User: The target is a putative Fis-like DNA-binding protein from Spiribacter, possibly just one domain of it.

Target sequence: MEDESAPERASVGPIRACVHDTVTAYFQHLDGQASHDLHRMVIEQAEAPLLEVVMRECAGNQTRAAAALGINRGTLRKKLRQYGLED

Starting antibody Fv, numbered sequentially along each chain: VH: QVQLQESGPGLVKPSETLSLTCTVSGGSVSSSDYFWGWIRQPPGKGLEWIGSILLVVFTNYNPSLKSRVTISVDTSKNQFSLKMNSMTAADTAVYYCARGMKPGGRGYFLVGLAALDYWGQGTLVTVSS VL: QSALTQPPSVSGAPGQRVAISCTGSSANIGRRNSVHWYQQLPRTAPKLLIYGNSKRPSGVPDRFSGSQSGTSASLVITGLQPEDEADYFCQSIERLTDSIVFGTGTKVTVL

The predicted pose of the binder on its target:
């Protein structure tokens, strides 16, 4: 398998390259069948581990985690519930 | 009725690459509702998860095998496949493909929380002899 | 080695109760980590027996039950039958890597 985006990927960070390459590969395998869930699936793959790691580093303190994430505490609580990460 | 069937060689030489294919009938490998996974069992030993794939492109691998494993999907044949490089005698095992379901239905789920509700019959892969 | 420990074997007479433990860590078994159980009859593929700690798929007799407490899970077979002689595996998550982890397996022998 040749990665035709290799030169472009060398100039970008790892998260950006991962999303670009994954979505590009998805469409290359698209064979008349499409998921209606691509946006949700991609966002969940990134957001859930972000929340999990930040909550662990903040020892479960939602106020500290919300500050670190740059979102309000109510938004964080809603997302934690969505991903089954609330305690 | 979902059915899974492994196919591939039963004998692989040391240092070479194992290539197995799982053919799915009665369901779609491109479904966003299910993970598709590979599990192996050395003779007389327990089960080891190798890796899984969701939505054709989202792979997750056992960290101890990650450097030599690739799982892929062929949507036109409704198949998913396992490639494992650098095979050794320790890799001799029965290899199973399986479907993973979210135990609580829809919503976000982690691969590690999936229940494996359909399994193939398994195929023995022997490395050398 | 697996992160989930099971006894290598348990035995009981027909009609008796046997229990199989599955012991892990907080990274594997806990409030938010479902445990699943598989039965593997000789020379066959594993079969889902219990999922979500305690739920039975259609066709699984109610003499099989599962529970979870702390960092351990348990599979209980009541009214032990000769056909229950098999290997039993628990499964849970390793959260850090989002990995499927199996227990070491337990052979149930019916005396």
């Amino acid at each position: 398998m040749e990665d035709e985006s290799a030169p472009e990927r060398a100039s970008v960070g790892p998260i950006r390259a991962c999303v670009h390459d994954t979505v590009t590969a998805y469409f290359q395998h698209l064979d008349g069948q499409a998921s209606h869930d691509l946006h949700r699936m991609v966002i969940e793959q990134a957001e859930a581990p972000l929340l999990e790691v930040v909550m662990r580093e903040c020892a479960g303190n939602q106020t500290r985690a919300a500050a670190a994430l740059g979102i309000n505490r109510g938004t964080l609580r809603k997302k934690l519930r969505q991903y089954g990460l609330e305690d | 009725q979902v059915q899974l069937q492994e196919s591939g060689p039963g004998l692989v030489k040391p240092s070479e690459t194992l290539s197995l294919t799982c053919t799915v009938s009665g369901g779609s490998v491109s479904s966003s509702d299910y993970f598709w996974g590979w599990i192996r069992q050395p003779p007389g030993k327990g089960l080891e998860w190798i890796g899984s794939i969701l939505l054709v492109v989202f792979t997750n691998y056992n960290p101890s095998l990650k450097s030599r494993v690739t799982i892929s999907v062929d949507t036109s044949k409704n198949q998913f496949s396992l490639k494992m490089n650098s095979m050794t005698a320790a890799d001799t095992a029965v290899y199973y493909c399986a479907r993973g379901m979210k135990p609580g239905g829809r919503g976000y789920f982690l691969v590690g929380l999936a229940a494996l509700d359909y399994w193939g019959q398994g195929t023995l892969v022997t490395v050398s002899s | 080695q697996s992160a989930l420990t099971q006894p290598p074997s348990v035995s009981g007479a027909p009609g008796q109760r046997v229990a199989i433990s599955c012991t892990g860590s907080s990274a594997n078994i806990g409030r938010r980590n479902s445990v699943h159980w598989y039965q593997q009859l000789p020379r066959t593929a594993p079969k889902l027996l219990i999922y979500g700690n305690s739920k039975r798929p259609s066709g699984v007799p109610d003499r099989f039950s599962g529970s979870q407490s702390g960092t351990s899970a348990s599979l209980v077979i009541t009214g032990l039958q000769p056909e229950d002689e098999a290997d039993y595996f628990c499964q849970s998550i390793e959260r850090l890597t989002d990995s499927i982890v199996f227990g070491t397996g337990t052979k149930v022998t019916v005396l």

Reply: The structures and binding outcomes here are all computed predictions, with no affinity measurements behind them.

User: Is it true that VH G105W + Y108P would leave binding unaffected?

Reply: No, predicted binding drops, and the starting design remains the running best. In CDR-H3, VH Gly105 has no steady contact, while VH Tyr108 rests against the target's Glu44, Ala48 and Tyr83. The mutant cannot be placed reliably, so neither edit can be singled out.

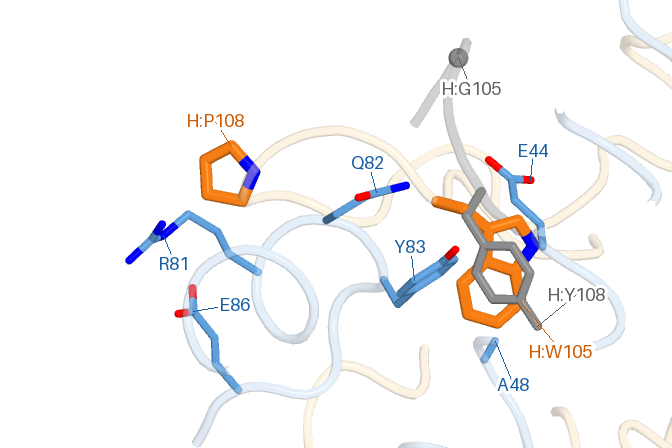
VH Y108P and G105W are overlaid on the earlier pose near target Glu44, Ala48 and Tyr83, with old side chains gray, new ones orange and target residues blue. Here and below, any dashes link polar atoms that lie close in one sampled model; the discussion ignores those that don't recur across predictions.

User: Suppose VH L55A + G107V + Y108P is introduced. What happens to binding?

Reply: Predicted binding increases, making this the running best. VH Ala55 keeps the leucine's contacts with target Tyr26 and Met41, and VH Pro108 lies against target Gln82 and Tyr83. The binder shifts, giving up hydrogen bonds to target Asp37 and His29, while the backbone at VH 105 and 107 gains bonds to target Arg40. Valine and proline restrict backbone motion and may shape the loop favorably, though credit belongs to the whole set.

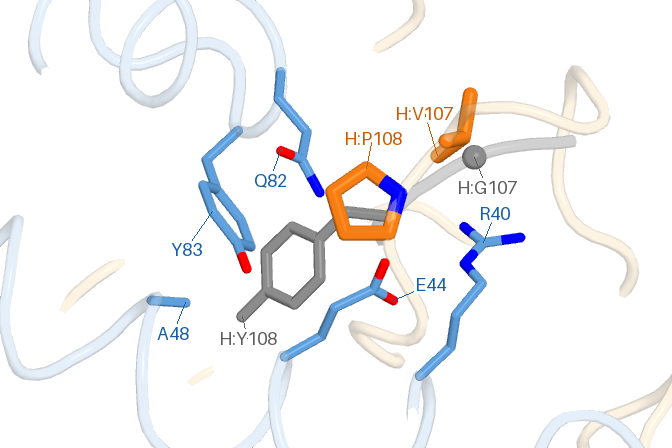
VH Y108P and G107V are shown with target Arg40, Gln82 and Tyr83.

User: If VH V56S + V57T + F58Y + VL R95Y were made, would binding suffer?

Reply: Yes, the prediction is far worse, with no dependable pose. In CDR-H2, VH Val56 touches target His29, while VH Val57 and Phe58 cover target Thr22, Ala25, Tyr26, Met41 and Val42. Three new hydroxyls may suit this largely nonpolar patch poorly. The mutant also replaces VL Arg95, which hydrogen-bonds to the target backbone at Tyr83 and Gly84.

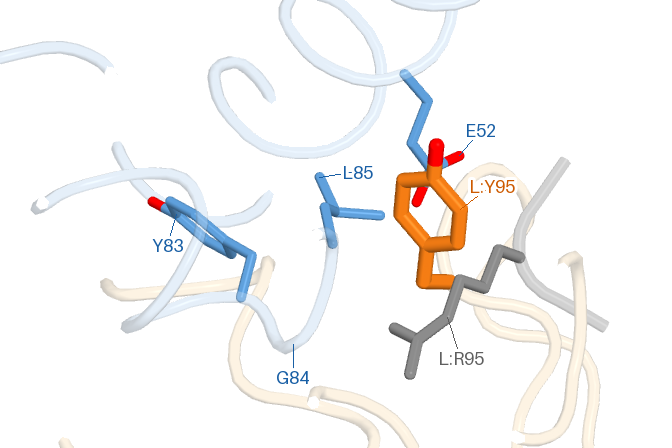
VL R95Y is overlaid on the earlier pose beside target Tyr83, Gly84 and Leu85.

User: Is this binder improved by VH K102R + G105D + V107G + F109Y?

Reply: It appears not; predicted binding worsens sharply and the placement becomes uncertain. In the running best, VH residues 102, 105 and 107 lie near target Arg40. VH Phe109 contacts target Asp37, Arg40 and Met41, with backbone bonds to Glu44 and Gln45. A looser loop or a poorly accommodated hydroxyl could be responsible.

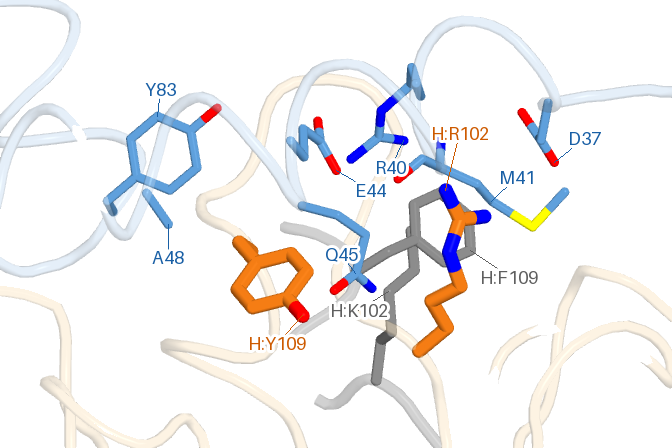
VH F109Y and K102R are overlaid on the earlier pose near target Asp37, Arg40 and Met41.

User: Would VH V56Q + F109E + VL D98F leave binding unaffected?

Reply: No, a large drop is predicted, without a trustworthy pose. VL Asp98 has no steady contact to lose. The VH edits put polar side chains where valine meets target His29 and phenylalanine meets target Met41, plausibly costing nonpolar packing at both.

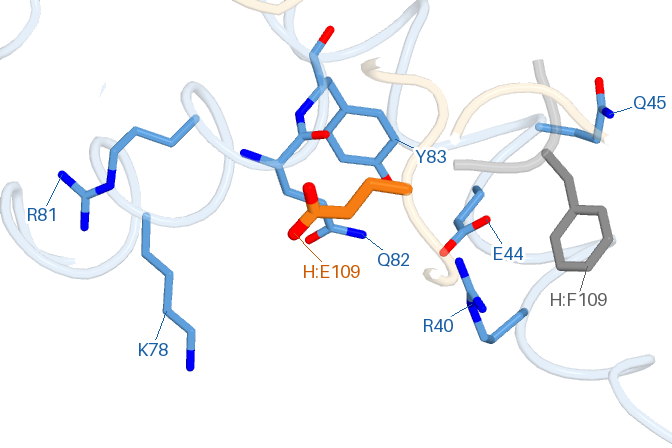
VH F109E is overlaid on the earlier pose near target Arg40, Glu44 and Gln45.

User: What happens to binding with VH M101R + K102R?

Reply: It decreases steeply in the prediction, and no clear pose emerges. VH Met101 makes no steady target contact, and VH Lys102 already sits near the like-charged target Arg40. An extra positive charge might be unwelcome there, or might disturb CDR-H3 itself.

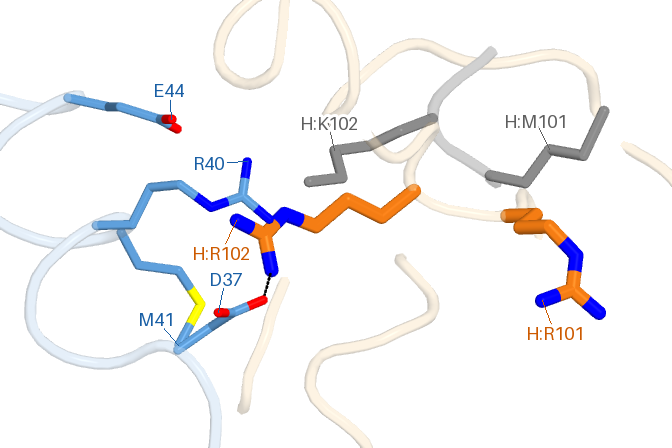
VH K102R and M101R are shown near target Asp37, Arg40 and Glu44.

User: If VH S32N + V56Y + F109L + VL R32E were made, would binding suffer?

Reply: Yes, it is predicted to suffer. VH Asn32 adds a hydrogen bond to target Tyr26, VH Tyr56 spreads over target Tyr26, His29 and Leu30, and VH Lys102 gains a salt bridge to target Asp37. However, VH Leu109 loses target Asp37 and Gln45, and VL Glu32 lacks the arginine's bond to the target's Arg81 backbone. Those losses may outweigh the gains.

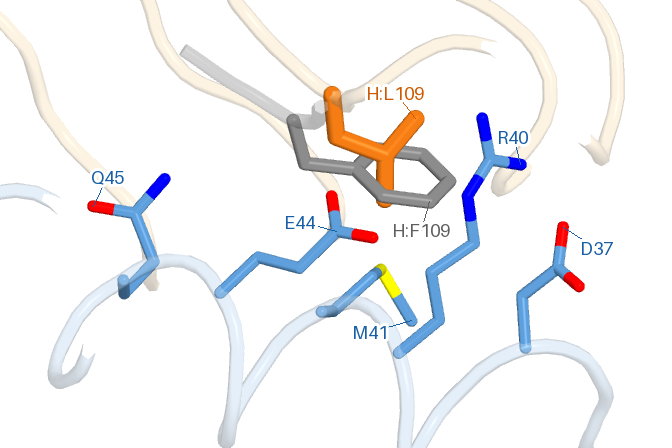
VH F109L is shown with target Asp37, Arg40, Met41 and Gln45.

User: Does VH K102R + VL I93S improve the binder?

Reply: It appears so; predicted binding improves, and this becomes the running best. The contacts don't explain why. VH Arg102 stays near target Arg40, as the lysine does, and VL 93 has no steady contact either way. Still, K102R alone seems unlikely to account for the earlier setbacks that include it.

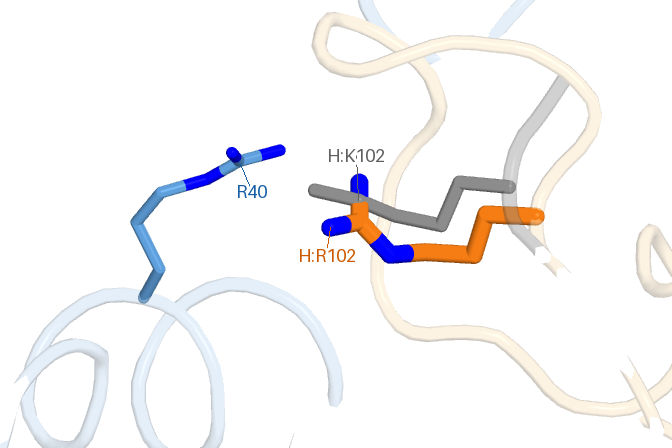
VH K102R is shown beside target Arg40.

User: Is it true that VH V56R + F109R + VL R32N + L96K would leave binding unaffected?

Reply: No, modelled binding falls a long way, and the pose is unresolved. VL Arg32 gives up its place against target Gly84, while three nonpolar residues turn positive. VH Phe109 touches target Arg40 and VL Leu96 grazes target Arg56, so repulsion could compound lost packing.

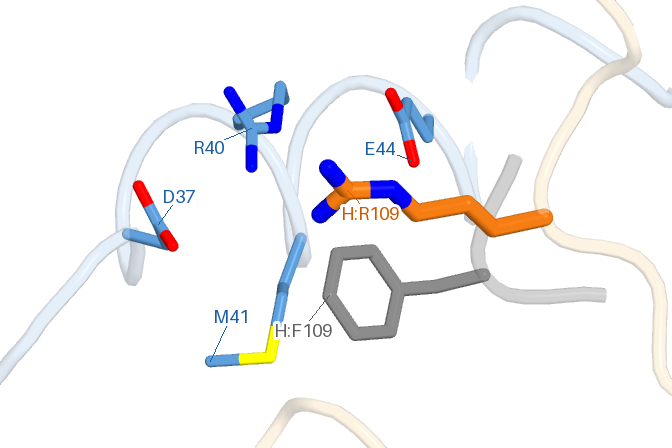
VH F109R is shown with target Asp37, Arg40 and Met41.

User: Say VH A55L + P108L + VL S34N + L96V goes in. What happens to binding?

Reply: Predicted binding decreases greatly, with no reliable placement. VL Ser34 and Leu96 have little or no target contact. The VH edits enlarge the alanine against target Tyr26 and Met41 and remove the proline against target Gln82 and Tyr83. The present fit may depend on those compact residues.

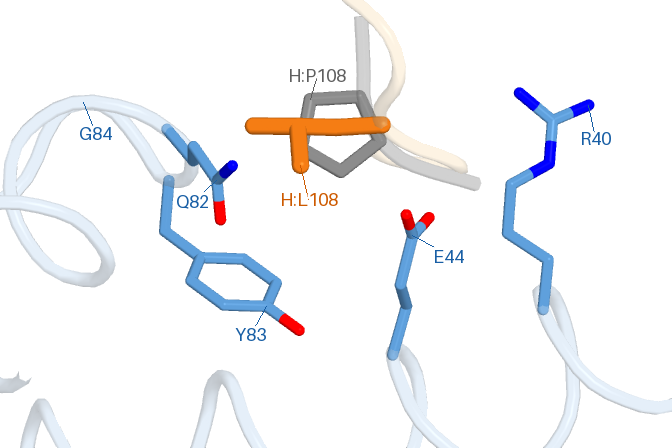
VH P108L is shown near target Gln82 and Tyr83.

User: Would binding suffer with VH M101R + VL P57A + I100V?

Reply: Yes, heavily, according to the prediction. None of these positions steadily touches the target before or after, and small shifts elsewhere, such as VH Ala55 leaving target Tyr26, hardly explain it. Both mutants containing M101R fare badly, which hints that the methionine supports the loop.

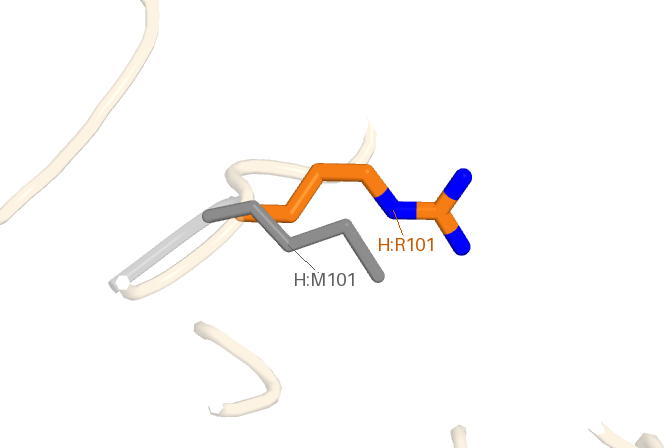
VH M101R is shown with no target residue close enough to draw.

User: Is this binder improved by VL A27F + R31Y?

Reply: It appears not; predicted binding is about the same, so the running best stands. VL 27 stays off the target. VL Tyr31 loses the arginine's contacts with target Glu86 and Asp87, including a hydrogen bond, suggesting that this hold on the target's tail contributes little.

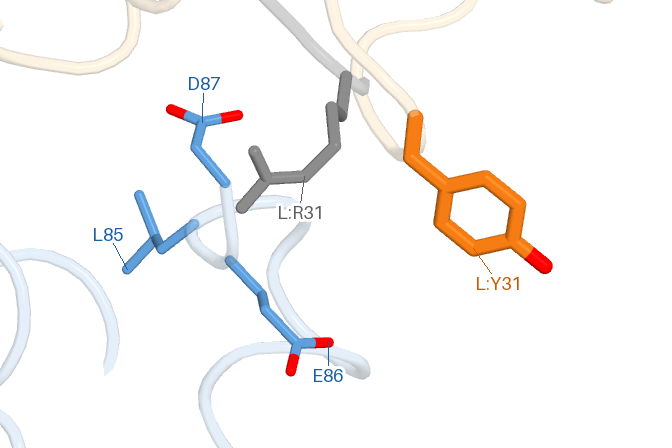
VL R31Y is shown near target Leu85, Glu86 and Asp87.

User: Would binding be unaffected by VH V107G + P108E?

Reply: No, it is expected to drop substantially. VH Glu108 forms a salt bridge with target Arg40 but gives up the proline's contacts with target Gln82 and Tyr83. VH Gly107 loses the backbone bond to target Arg40. Loop shape seems to matter more here than an added charge pair.

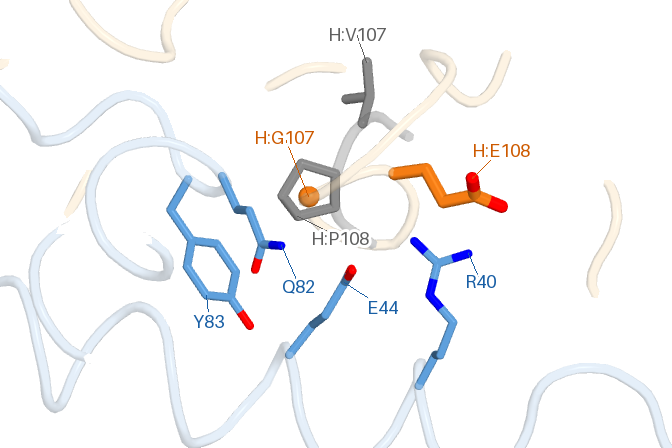
VH P108E and V107G are shown with target Arg40, Glu44, Gln82 and Tyr83.

User: Suppose VH P108Y + L110K + VL R31L is introduced. What happens to binding?

Reply: Predicted binding decreases sharply. VH Lys110 trades packing on target Ala48 for a salt bridge with target Glu52, VH Tyr108 keeps target Tyr83 but not Gln82, and VL Leu31 only brushes target Asp87. The binder shifts, and CDR-H2 loses contacts with target Tyr26, Met41 and Val42, a cost the salt bridge apparently cannot repay.

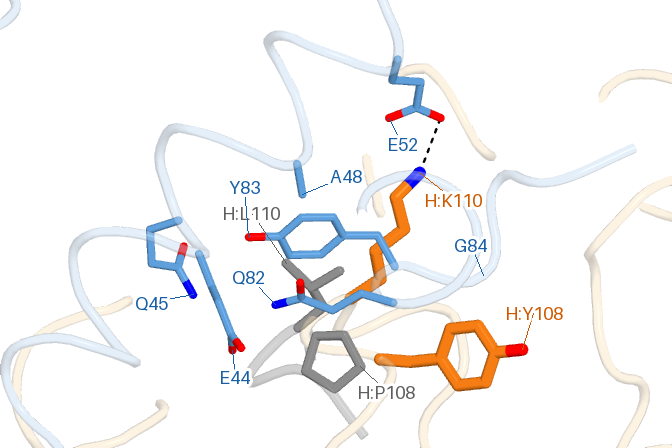
VH P108Y and L110K are shown with target Ala48, Glu52 and Tyr83.

User: If VH G105W + VL S34N + E94N + L96V were made, would binding suffer?

Reply: No, it is predicted to improve, and this becomes the running best. VH Trp105 keeps the backbone bond to target Arg40, and VL Asn34 and Asn94, like their predecessors, make no steady contact. VL Val96 settles against target Glu52, whereas the leucine only skims target Val53 and Arg56. VL Arg95 gains a salt bridge to target Asp87 as VL Arg31 loosens there. CDR-L3 may be better seated, though no edit is isolated. Three of these edits also occur in poorer mutants, so context matters.

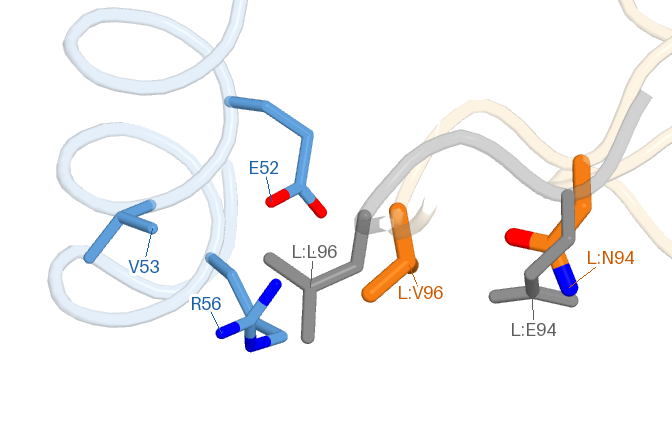
VL L96V and E94N are shown near target Glu52, Val53 and Arg56.

User: Is the binder improved by VH S32N + F58Y + R102I?

Reply: It appears not; the prediction is much worse and gives no credible pose. In the running best, VH Ser32 hydrogen-bonds to target Asp37, VH Arg102 lies near target Arg40, and VH Phe58 nestles among target Thr22, Met41, Val42 and Gln45. Both mutants with F58Y lose their pose, so that site may not accept a hydroxyl.

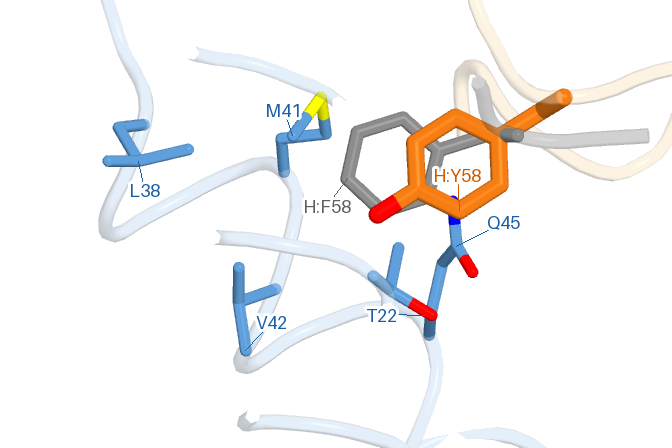
VH F58Y is overlaid on the earlier pose among target Thr22, Met41, Val42 and Gln45.

User: Is it true that VH L110I + VL R31G would leave binding unaffected?

Reply: No, predicted binding drops. VH Ile110 keeps target Ala48 and adds Tyr83. VL Gly31 loses only faint contacts with target Glu86 and Asp87, but its neighbor VL Arg32 comes away from target Arg81. Glycine may loosen CDR-L1, or isoleucine's branching may strain CDR-H3.

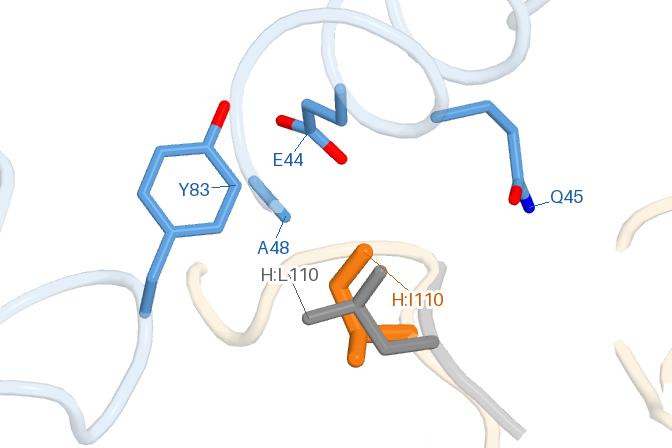
VH L110I is shown with target Ala48 and Tyr83.

User: What happens to binding with VH D33N + L54G + V107I + F109M?

Reply: It decreases markedly in the prediction, leaving the pose in doubt. VH Asp33 sits near the like-charged target Asp37, and neutralizing it does not rescue the set. VH Leu54 and Phe109 both touch target Met41, so losing their packing is a plausible cause, though VH Val107, whose backbone bonds to target Arg40, changes too.

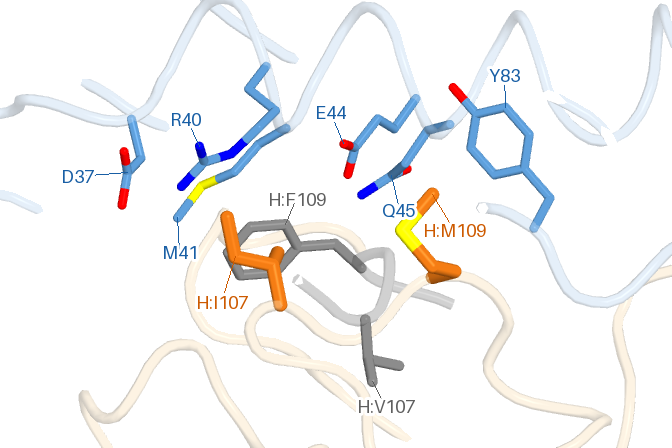
VH F109M and V107I are overlaid on the earlier pose near target Arg40, Met41 and Glu44.

User: Which design comes out best overall?

Reply: The one carrying VH L55A + K102R + G105W + G107V + Y108P + VL S34N + I93S + E94N + L96V. Its predicted binding is far better than the starting design's, with moderate confidence in the interface.

Its sequences: VH: QVQLQESGPGLVKPSETLSLTCTVSGGSVSSSDYFWGWIRQPPGKGLEWIGSILAVVFTNYNPSLKSRVTISVDTSKNQFSLKMNSMTAADTAVYYCARGMRPGWRVPFLVGLAALDYWGQGTLVTVSS VL: QSALTQPPSVSGAPGQRVAISCTGSSANIGRRNNVHWYQQLPRTAPKLLIYGNSKRPSGVPDRFSGSQSGTSASLVITGLQPEDEADYFCQSSNRVTDSIVFGTGTKVTVL

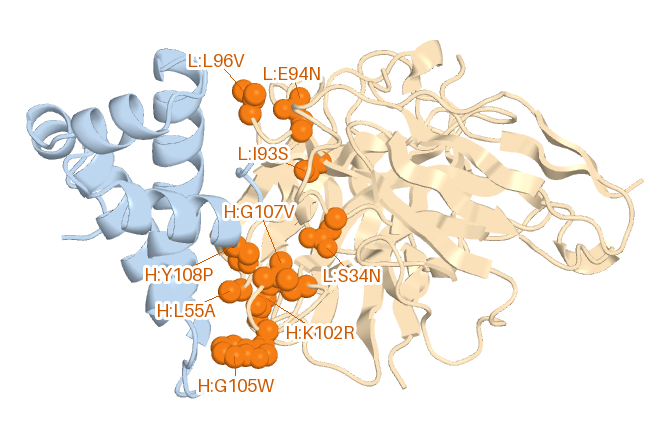
The whole complex shows the target in pale blue, the binder in pale orange and side chains changed from the start as orange spheres.

User: What does this target want from a binder?

Reply: The predictions favor nonpolar cover around target Tyr26 and Met41, supplied by VH Leu54, a small Ala55, Val56, Val57 and Phe58. They also favor a CDR-H3 with VH Val107 and Pro108, whose backbone bonds to target Arg40 and Glu44, with VH Phe109 against target Met41 and VH Leu110 against target Ala48. In CDR-L3, the preferred design has VL Arg95 bonding to target Gly84 and Asp87, and a compact VL Val96 against target Glu52.

Because edits always come in groups, these preferences are inferences. The predictions argue against adding charges or hydroxyls to the nonpolar CDR-H2 patch, replacing VH Phe109, putting arginine at VH 101, and trading VH Pro108 or Leu110 for a salt bridge.